Biochemist: Which surface does this 88-residue minibinder cover? Its target is an Impact N-terminal domain-containing protein from Campylobacterales.

Target: MKYVQKEFSSVFEEKKSKFHAFLAPYSQFNEVMKRLKEEHPKARHFVYAYRYLNEFDQIIENSSDDGEPKGTSGKPCLNVMAGNELINTFVIVVRYFGGVKLGTGGLVRAYSDAVNSVINISKLQTYEKLEQRKLTCEYTDLSKLEYLISNQNINILNKEFDINIKLYLESTKEDFEIFEKDLPLNTKLEIKL

Starting binder: PDVSGMSEEEIEALKDRAQDEMLRLMLQLDGLRRRLKEEGDESAREEIMETAYRIVDLLEEYPQFLTAEYEFDDEEEEILEEARRRRQ

Predicted structure:
């Protein structure tokens, strides 16, 4: 699954009609929609689609034709997002009619192409579900453990120096499973809630 | 338009089916026109007129459900007008 970290925009043109596409993090949906309605006061349709993960890691999808003929715009946009495995992301497409009618099939293709165009110029990040864990070790083990961690995809968030050393780590479940196999017998890796 | 005696739910279901069929036919017409233009498939001409007849029939059967702003390009309008003239 993939997502964007900021807003991207592009313009797709077909038969003089212009399709302004805006791709951004889902958390910004209401803010960007409000801005676009203020910036495009003459636009009649603010077509949108979004996909996000809820708190149960379920994909929630929605789309709207926003007054375009049923099924010609919102769903085509959503299908392109789904085909690119986008999550935590929305697209809004604002169409300006150029004087030449596209036809229903042409409209479906134009909305799809507009979304593909903005995705193509965007920067997609791979989605990784990160976990935090606590590693307790002796002072004599610290340098070796830091060397092991530096050679793996694990981030040290914090270190606490007490009777023992506590390392607060962040990584994926899979990477922690790999790391755990290399740990000295005297170390303990715990799930931090 | 024969909706007397139907519930609101039955009317909405019928409307959804008519709109879905219209979209399907419009996309079919578009695909056939692209086959003719891009692939030179002359057999598509007969299929275009068959599809146009069905579109015209659907528009005439459910005018109250299909009065939404459907976008037809100029060639599609000509095809539909020809279909109307030929439907006897």
């Amino acid at each position: 699954m993939k997502y964007v970290q900021k807003e991207f925009s592009s313009v797709f043109e077909e038969k003089k009609s212009k399709f302004h596409a805006f791709l951004a993090p889902y958390s910004q949906f209401n803010e960007v929609m409000k801005r676009l309605k203020e910036e495009h006061p003459k636009a009649r349709h603010f077509v949108y689609a979004y996909r996000y993960l809820n708190e149960f890691d379920q994909i929630i999808e929605n789309s709207s034709d926003d007054g375009e003929p049923k099924g010609t715009s919102g769903k085509p946009c959503l299908n392109v997002m789904a085909g690119n495995e986008l999550i935590n992301t929305f697209v809004i497409v604002v169409r300006y009619f150029g004087g030449v009618k596209l036809g229903t099939g042409g409209l479906v293709r134009a909305y799809s192409d507009a979304v593909n165009s903005v995705i193509n110029i965007s920067k997609l990040q791979t989605y990784e579900k990160l976990e935090q864990r606590k590693l307790t070790c002796e002072y004599t083990d610290l340098s070796k453990l830091e060397y092991l961690i530096s050679n793996q995809n694990i981030n040290i968030l914090n270190k606490e120096f007490d009777i023992n050393i506590k390392l607060y780590l962040e990584s994926t479940k899979e990477d922690f499973e790999i790391f755990e196999k290399d740990l000295p017998l005297n170390t303990k890796l715990e799930i931090k809630l | 338009p024969d909706v007397s005696g139907m519930s609101e739910e039955e009317i909405e279901a019928l409307k959804d089916r008519a709109q879905d069929e219209m979209l399907r036919l419009m996309l079919q017409l578009d695909g056939l026109r692209r086959r003719l233009k891009e692939e030179g498939d002359e057999s598509a001409r007969e299929e275009i007129m068959e599809t146009a007849y069905r579109i015209v029939d659907l528009l005439e059967e459910y005018p109250q459900f299909l009065t939404a702003e459907y976008e037809f390009d100029d060639e599609e309008e000509e095809i539909l007008e020809e279909a109307r003239r030929r439907r006897q």

Structural biologist: It covers glycine-rich loops bearing Lys70 and Lys101, and the helix running from Thr104 through Arg109. The binder's first helix lies across this patch, with Asp16 and Asp20 forming salt bridges to target Lys70, and Asp30 to target Arg109. From a binder loop, Glu71 pairs with target Arg95 and hydrogen-bonds through its backbone to target Thr104. All structures and outcomes here come from comparing computed models, not from measurement.

Biochemist: Call the best design at each point the parent. What is the expected outcome of the binder substitution Gln19Tyr?

Structural biologist: Probably greatly diminished binding. Both side chains rest against target Lys70 from the first helix, but the variant loses binder Asp20's salt bridge to that lysine, and binder Glu71 stops packing against target Leu102. The ring may disturb the neighbouring charge pair.

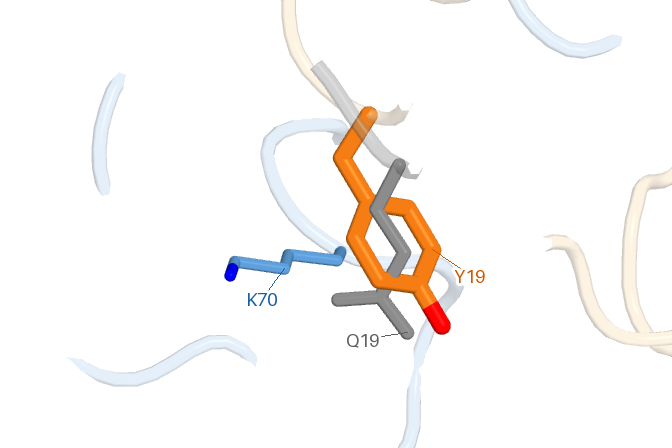
Gln19Tyr beside target Lys70, with the old side chain gray, the new one orange and the target blue. The close-ups each come from a single predicted structure, whose polar contacts are dashed; some don't hold up in repeat predictions, and the text doesn't count them.

Biochemist: Would I regret ordering Glu46Asp with Tyr70Asp?

Structural biologist: No, predicted binding improves, and this becomes the parent. Position 46, in the second helix, makes no lasting contact, and loop position 70 only grazes target Pro69 either way. Elsewhere, binder Leu27 and Asp73 settle against target Thr104 and Gly103, respectively. That may explain the gain, though neither substitution can be credited alone.

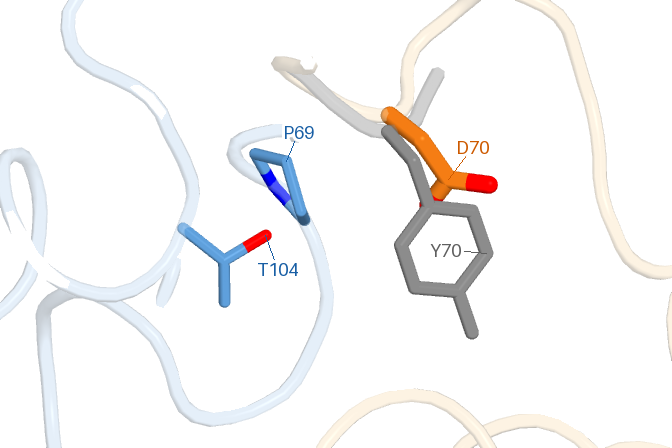
Tyr70Asp with target Pro69 and Thr104.

Biochemist: Where does Leu27Lys with Asp73Glu stand against the parent?

Structural biologist: Far behind, by prediction. Both residues that just gained contacts are replaced, and the binder can no longer be placed reliably. A charge where leucine met target Thr104 could be costly, as could the longer acid beside target Gly103.

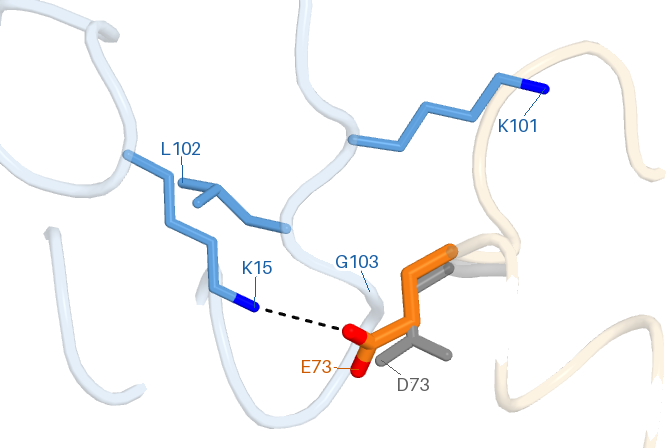
Asp73Glu with target Lys15, Lys101, Leu102 and Gly103.

Biochemist: Could Pro1Met boost affinity?

Structural biologist: No, it is predicted to reduce it. Neither residue at the binder's amino terminus steadily touches the target, so the contacts offer no explanation.

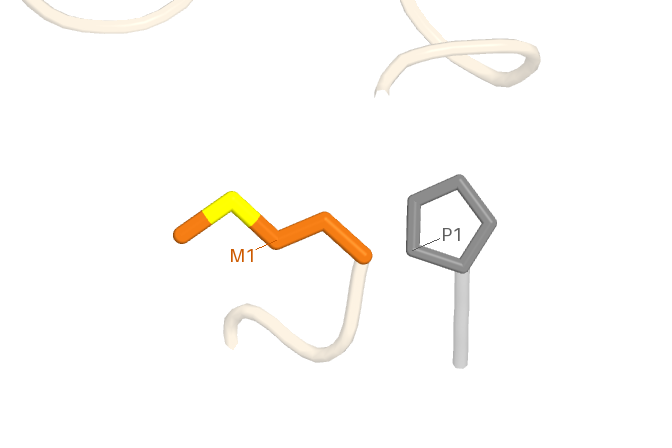
Pro1Met, with no target residue near enough to draw.

Biochemist: What should I expect from Asp30Leu?

Structural biologist: Much weaker predicted binding. The aspartate lies against target Gly105 and pairs with target Arg109. Leucine cannot form that salt bridge, which may be why the variant has no dependable placement.

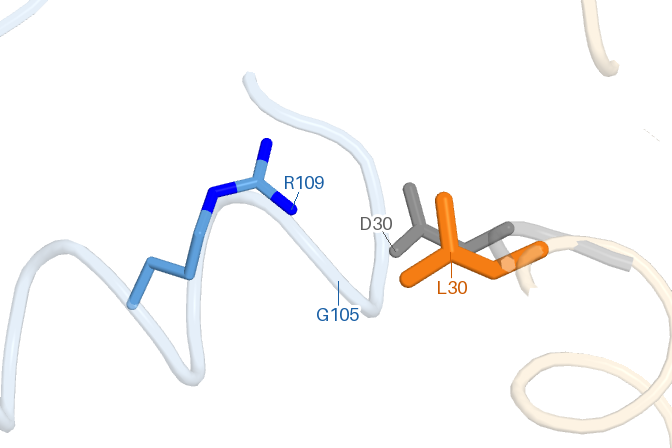
Asp30Leu with target Gly105 and Arg109.

Biochemist: Is Glu69Arg with Asp73Gly an order I'd regret?

Structural biologist: Probably; modelled binding gets worse. In the binder loop, position 69 trades a faint touch on target Gly67 and Pro69 for another on Lys101. Position 73 loosens from target Gly103, now only skimming it and Lys101. Removing acids and adding arginine near a lysine may also be unfavorable.

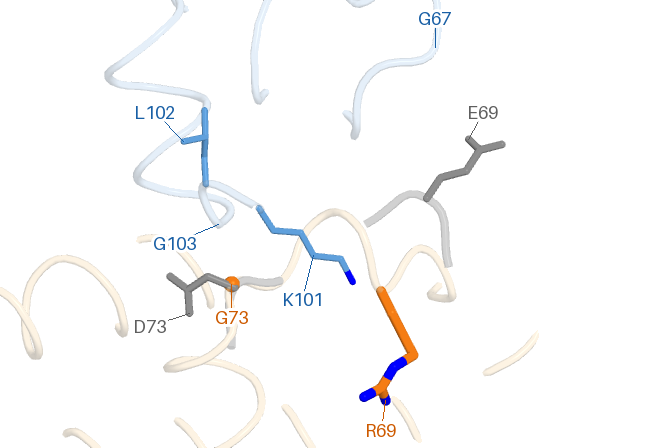
Asp73Gly and Glu69Arg with target Gly67, Lys101, Leu102 and Gly103.

Biochemist: How does Met26Gly compare with the parent?

Structural biologist: It comes out ahead in the predictions and is carried forward. Methionine leans on target Thr104 from the first helix, whereas glycine hardly reaches it. The binder loop changes partners: Glu69 pairs with target Arg44, and Asp70 takes over target Arg95 from binder Glu71. Removing bulk may give the loop room to settle.

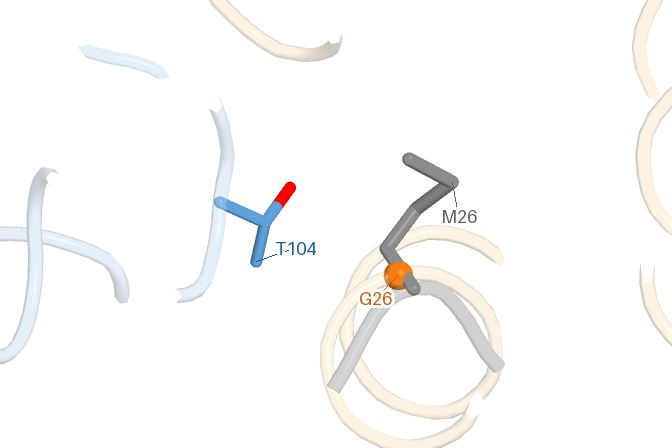
Met26Gly with target Thr104.

Biochemist: Could Asp30Lys with Asp73Gln strengthen binding?

Structural biologist: No, computed binding falls sharply, leaving no trustworthy pose. Binder Asp73 only brushes target residues 101 to 103 in this parent. I suspect the charge reversal facing target Arg109, although the substitutions aren't separated.

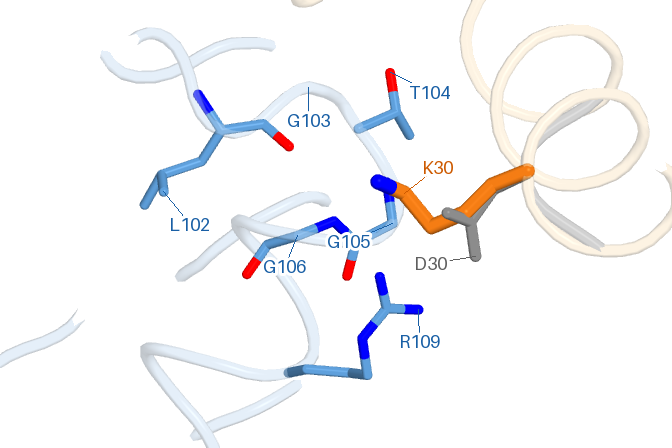
Asp30Lys, laid onto the parent's pose, with target Leu102 through Gly106 and Arg109.

Biochemist: What is the likely effect of Leu23Met?

Structural biologist: Diminished binding, in the model. Leucine, in the first helix, sits against target Gly71, and methionine also reaches target Thr72 and Thr104. The wider contact doesn't explain the loss; perhaps ordering a flexible chain costs more than it returns.

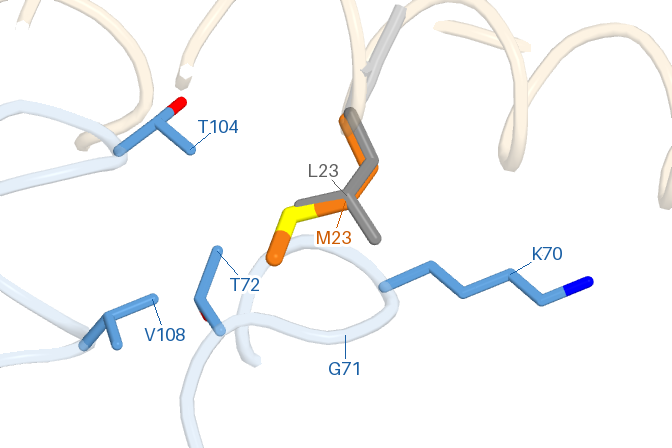
Leu23Met with target Lys70, Gly71, Thr72, Thr104 and Val108.

Biochemist: Would I be sorry to order Asp30Ser?

Structural biologist: Probably, as predicted binding weakens. Serine is polar but short and neutral. It scarcely meets target Gly105 and Arg109, and the salt bridge is gone, suggesting that polarity alone is insufficient here.

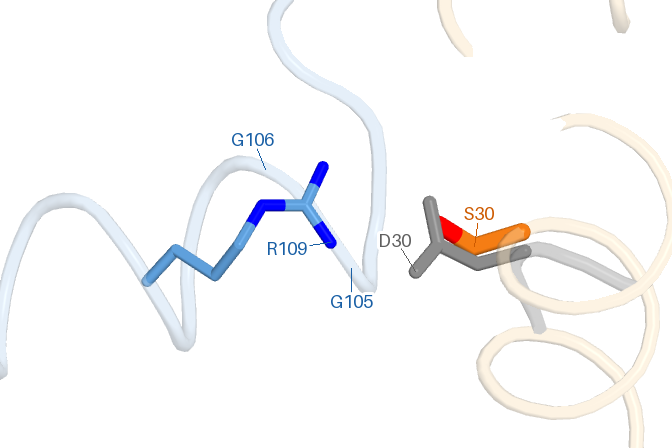
Asp30Ser with target Gly105, Gly106 and Arg109.

Biochemist: Where does Asp20Phe with Asp30Asn land?

Structural biologist: Far behind the parent in computed binding. Asparagine keeps the contact with target Gly105 but offers Arg109 a hydrogen bond in place of a salt bridge. Phenylalanine gives up the pairing with target Lys70, and binder Arg34 stops resting on target Arg109. Losing charge at both ends of the patch plausibly adds up.

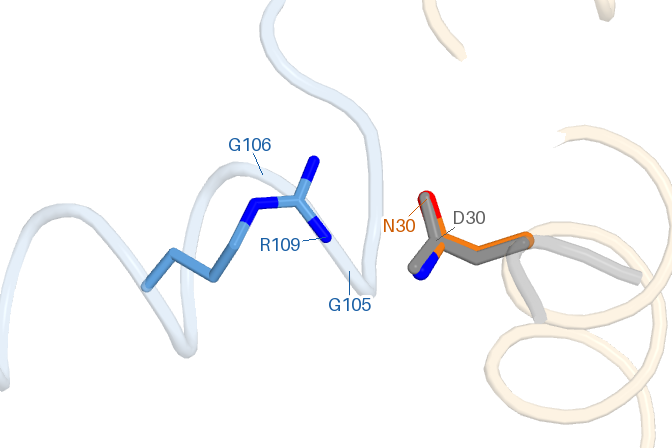
Asp30Asn with target Gly105, Gly106 and Arg109.

Biochemist: Might Asp74Leu raise affinity?

Structural biologist: No, it is expected to stay about level, so the parent stands. This third-helix position loses a marginal contact with target Lys101, while binder Glu77 gains a salt bridge to that lysine, possibly compensating.

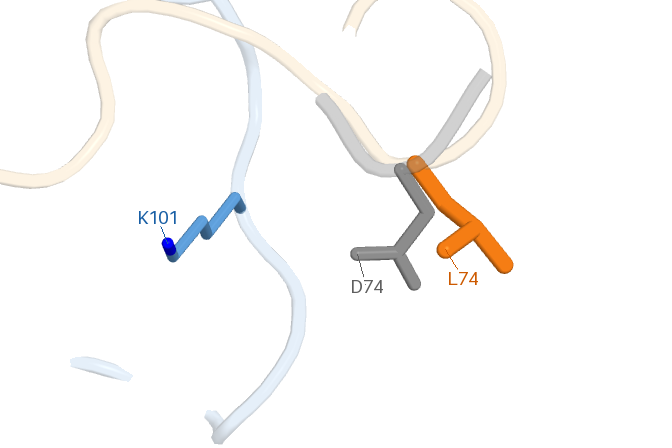
Asp74Leu with target Lys101.

Biochemist: What outcome is expected for Arg34Ile?

Structural biologist: Probably unchanged binding, and it isn't kept. This first-helix arginine lies against target Arg109 despite their like charges, while isoleucine hardly reaches it. Lost packing and relieved repulsion may cancel.

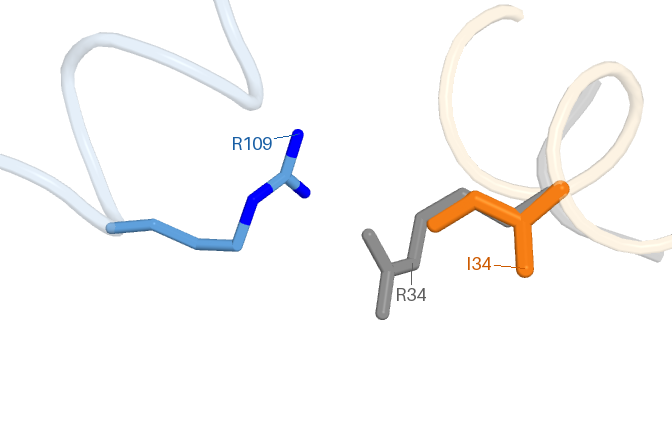
Arg34Ile with target Arg109.

Biochemist: Would I regret choosing Gly26Leu with Asp70Val?

Structural biologist: Probably; the prediction is weaker binding. Leucine restores packing against target Thr104. Valine, however, only grazes that threonine and gives up the aspartate's hold on target Arg95, Lys101 and the backbone of Leu102 and Gly103. Binder Glu71 takes over part of that role, and binder Glu69 loses target Arg44. Either substitution could be undoing the loop's arrangement.

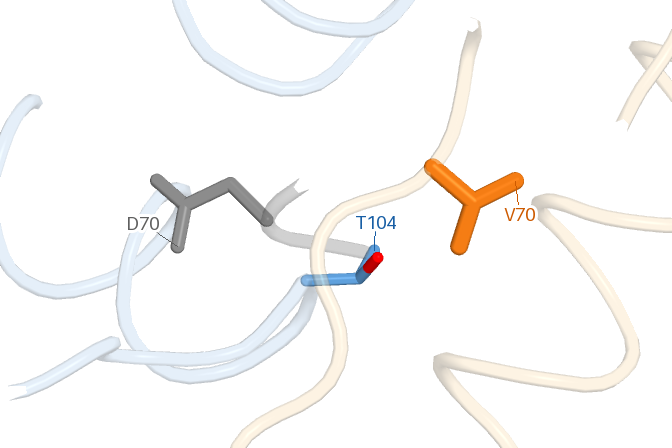
Asp70Val with target Thr104, the parent laid onto the new pose.

Biochemist: How does Gly26Tyr with Phe72Leu rank against the parent?

Structural biologist: Far behind in predicted binding. Tyrosine meets target Thr104 while binder Leu27 loses it, and the bridge to target Arg44 again disappears. Loop position 72 touches the target only lightly either way. Crowding at 26 would fit the other variants there, but Phe72Leu may contribute.

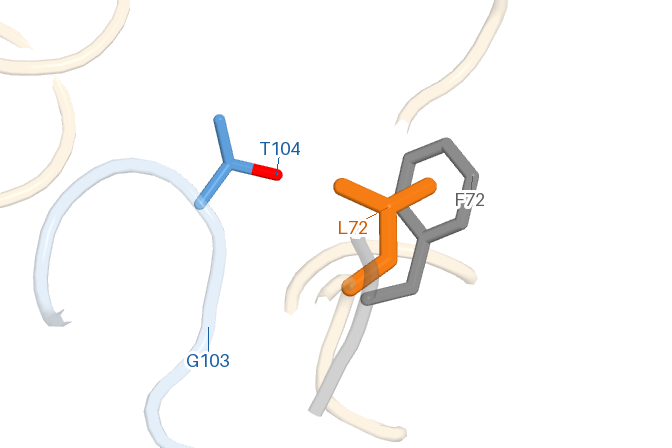
Phe72Leu with target Gly103 and Thr104.

Biochemist: Could Arg34Glu with Glu71Tyr tighten binding?

Structural biologist: No, modelled binding stays about level, and the parent remains. Binder Glu34 makes no steady contact, even with target Arg109. Tyr71 retains the glutamate's contact with target Pro69 and its backbone hydrogen bonds to target Thr104. Binder Asp74 and Glu77 gain salt bridges to target Lys101, perhaps offsetting those lost to target Arg44 and Arg95.

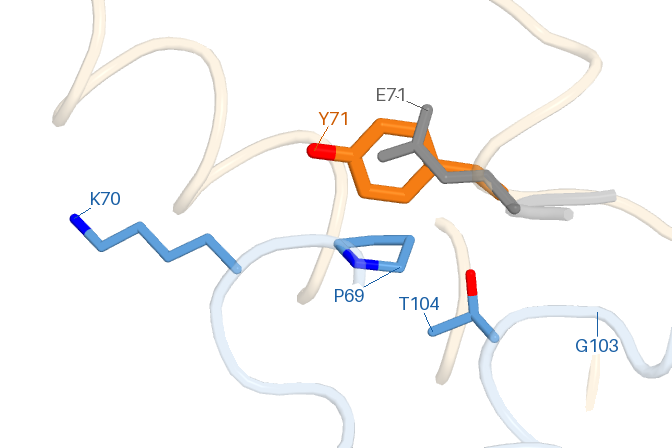
Glu71Tyr with target Pro69, Lys70, Gly103 and Thr104.

Biochemist: What do you expect from Leu23Phe with Glu71Tyr?

Structural biologist: Improved binding, by prediction, making this the parent. Phenylalanine extends leucine's contact with target Gly71 to Thr72, Thr104 and Val108. Tyr71 keeps its backbone bonds, and the salt bridges shift as in the previous variant. That comparison points toward the rigid ring at 23 fitting where methionine did not pay off, though Phe23 never appears alone.

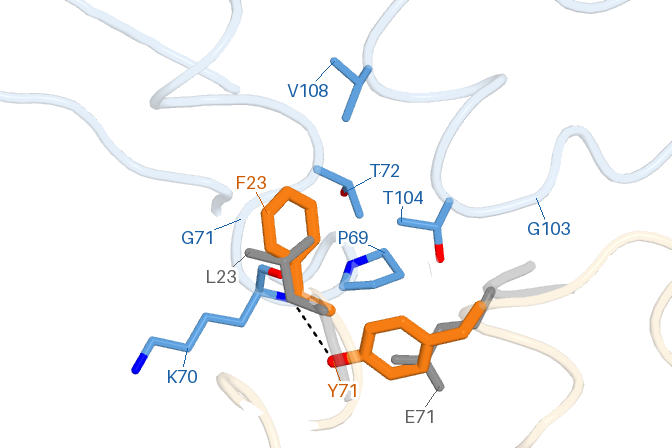
Leu23Phe and Glu71Tyr with target Pro69, Gly71, Thr72, Thr104 and Val108.

Biochemist: Is Asp70Trp with Phe72Tyr something I'd regret ordering?

Structural biologist: Probably, since computed binding declines. Tryptophan keeps target Pro69 and adds target Phe97 and Lys101, while position 72 remains peripheral. Binder Asp74 loses its salt bridge to that lysine, so the added bulk may cost a more useful interaction.

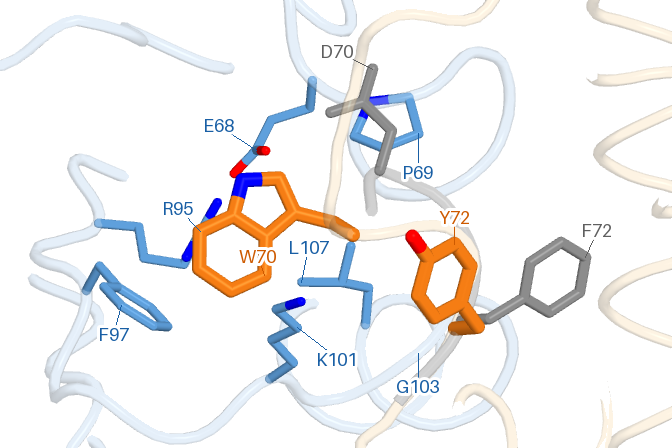
Asp70Trp and Phe72Tyr with target Pro69, Arg95, Phe97, Lys101 and Gly103.

Biochemist: Which design is best overall?

Structural biologist: The one carrying Leu23Phe, Met26Gly, Glu46Asp, Tyr70Asp and Glu71Tyr. It is predicted to bind far better than the start, with a confidently modelled interface.

Final binder: PDVSGMSEEEIEALKDRAQDEMFRLGLQLDGLRRRLKEEGDESARDEIMETAYRIVDLLEEYPQFLTAEDYFDDEEEEILEEARRRRQ

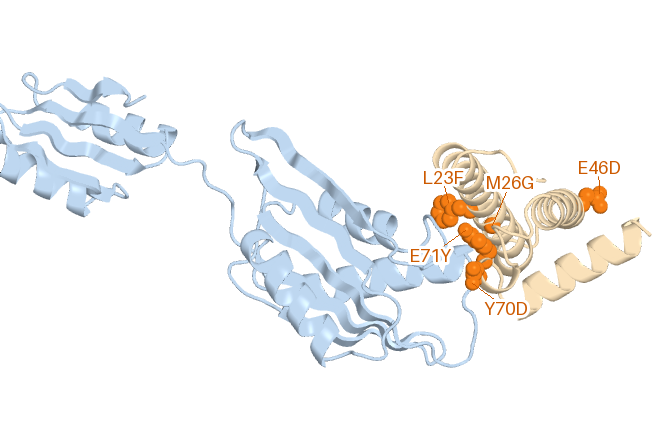
The final complex, with the target pale blue, the binder pale orange and side chains that differ from the start as orange spheres.

Biochemist: So what does this target want from a binder?

Structural biologist: The predictions favor acids facing its basic residues: binder Asp16 and Asp20 at target Lys70, binder Asp74 and Glu77 at target Lys101, and most clearly binder Asp30 at target Arg109. Between these, they favor hydrophobic packing from binder Phe23 and Leu27 around target Thr104, with glycine at 26. Binder position 71 hydrogen-bonds through its backbone and accommodates glutamate or tyrosine, while 34 tolerates change, as does 74 in an earlier parent.

They argue against replacing binder Asp30, or putting tyrosine at 19 or methionine at 23. Less certainly, because those substitutions come in pairs, they disfavor lysine at 27, hydrophobic residues at 20 or 70, and replacing Asp73. Avoid adding bulk merely to touch more of the target, especially where it displaces a salt bridge.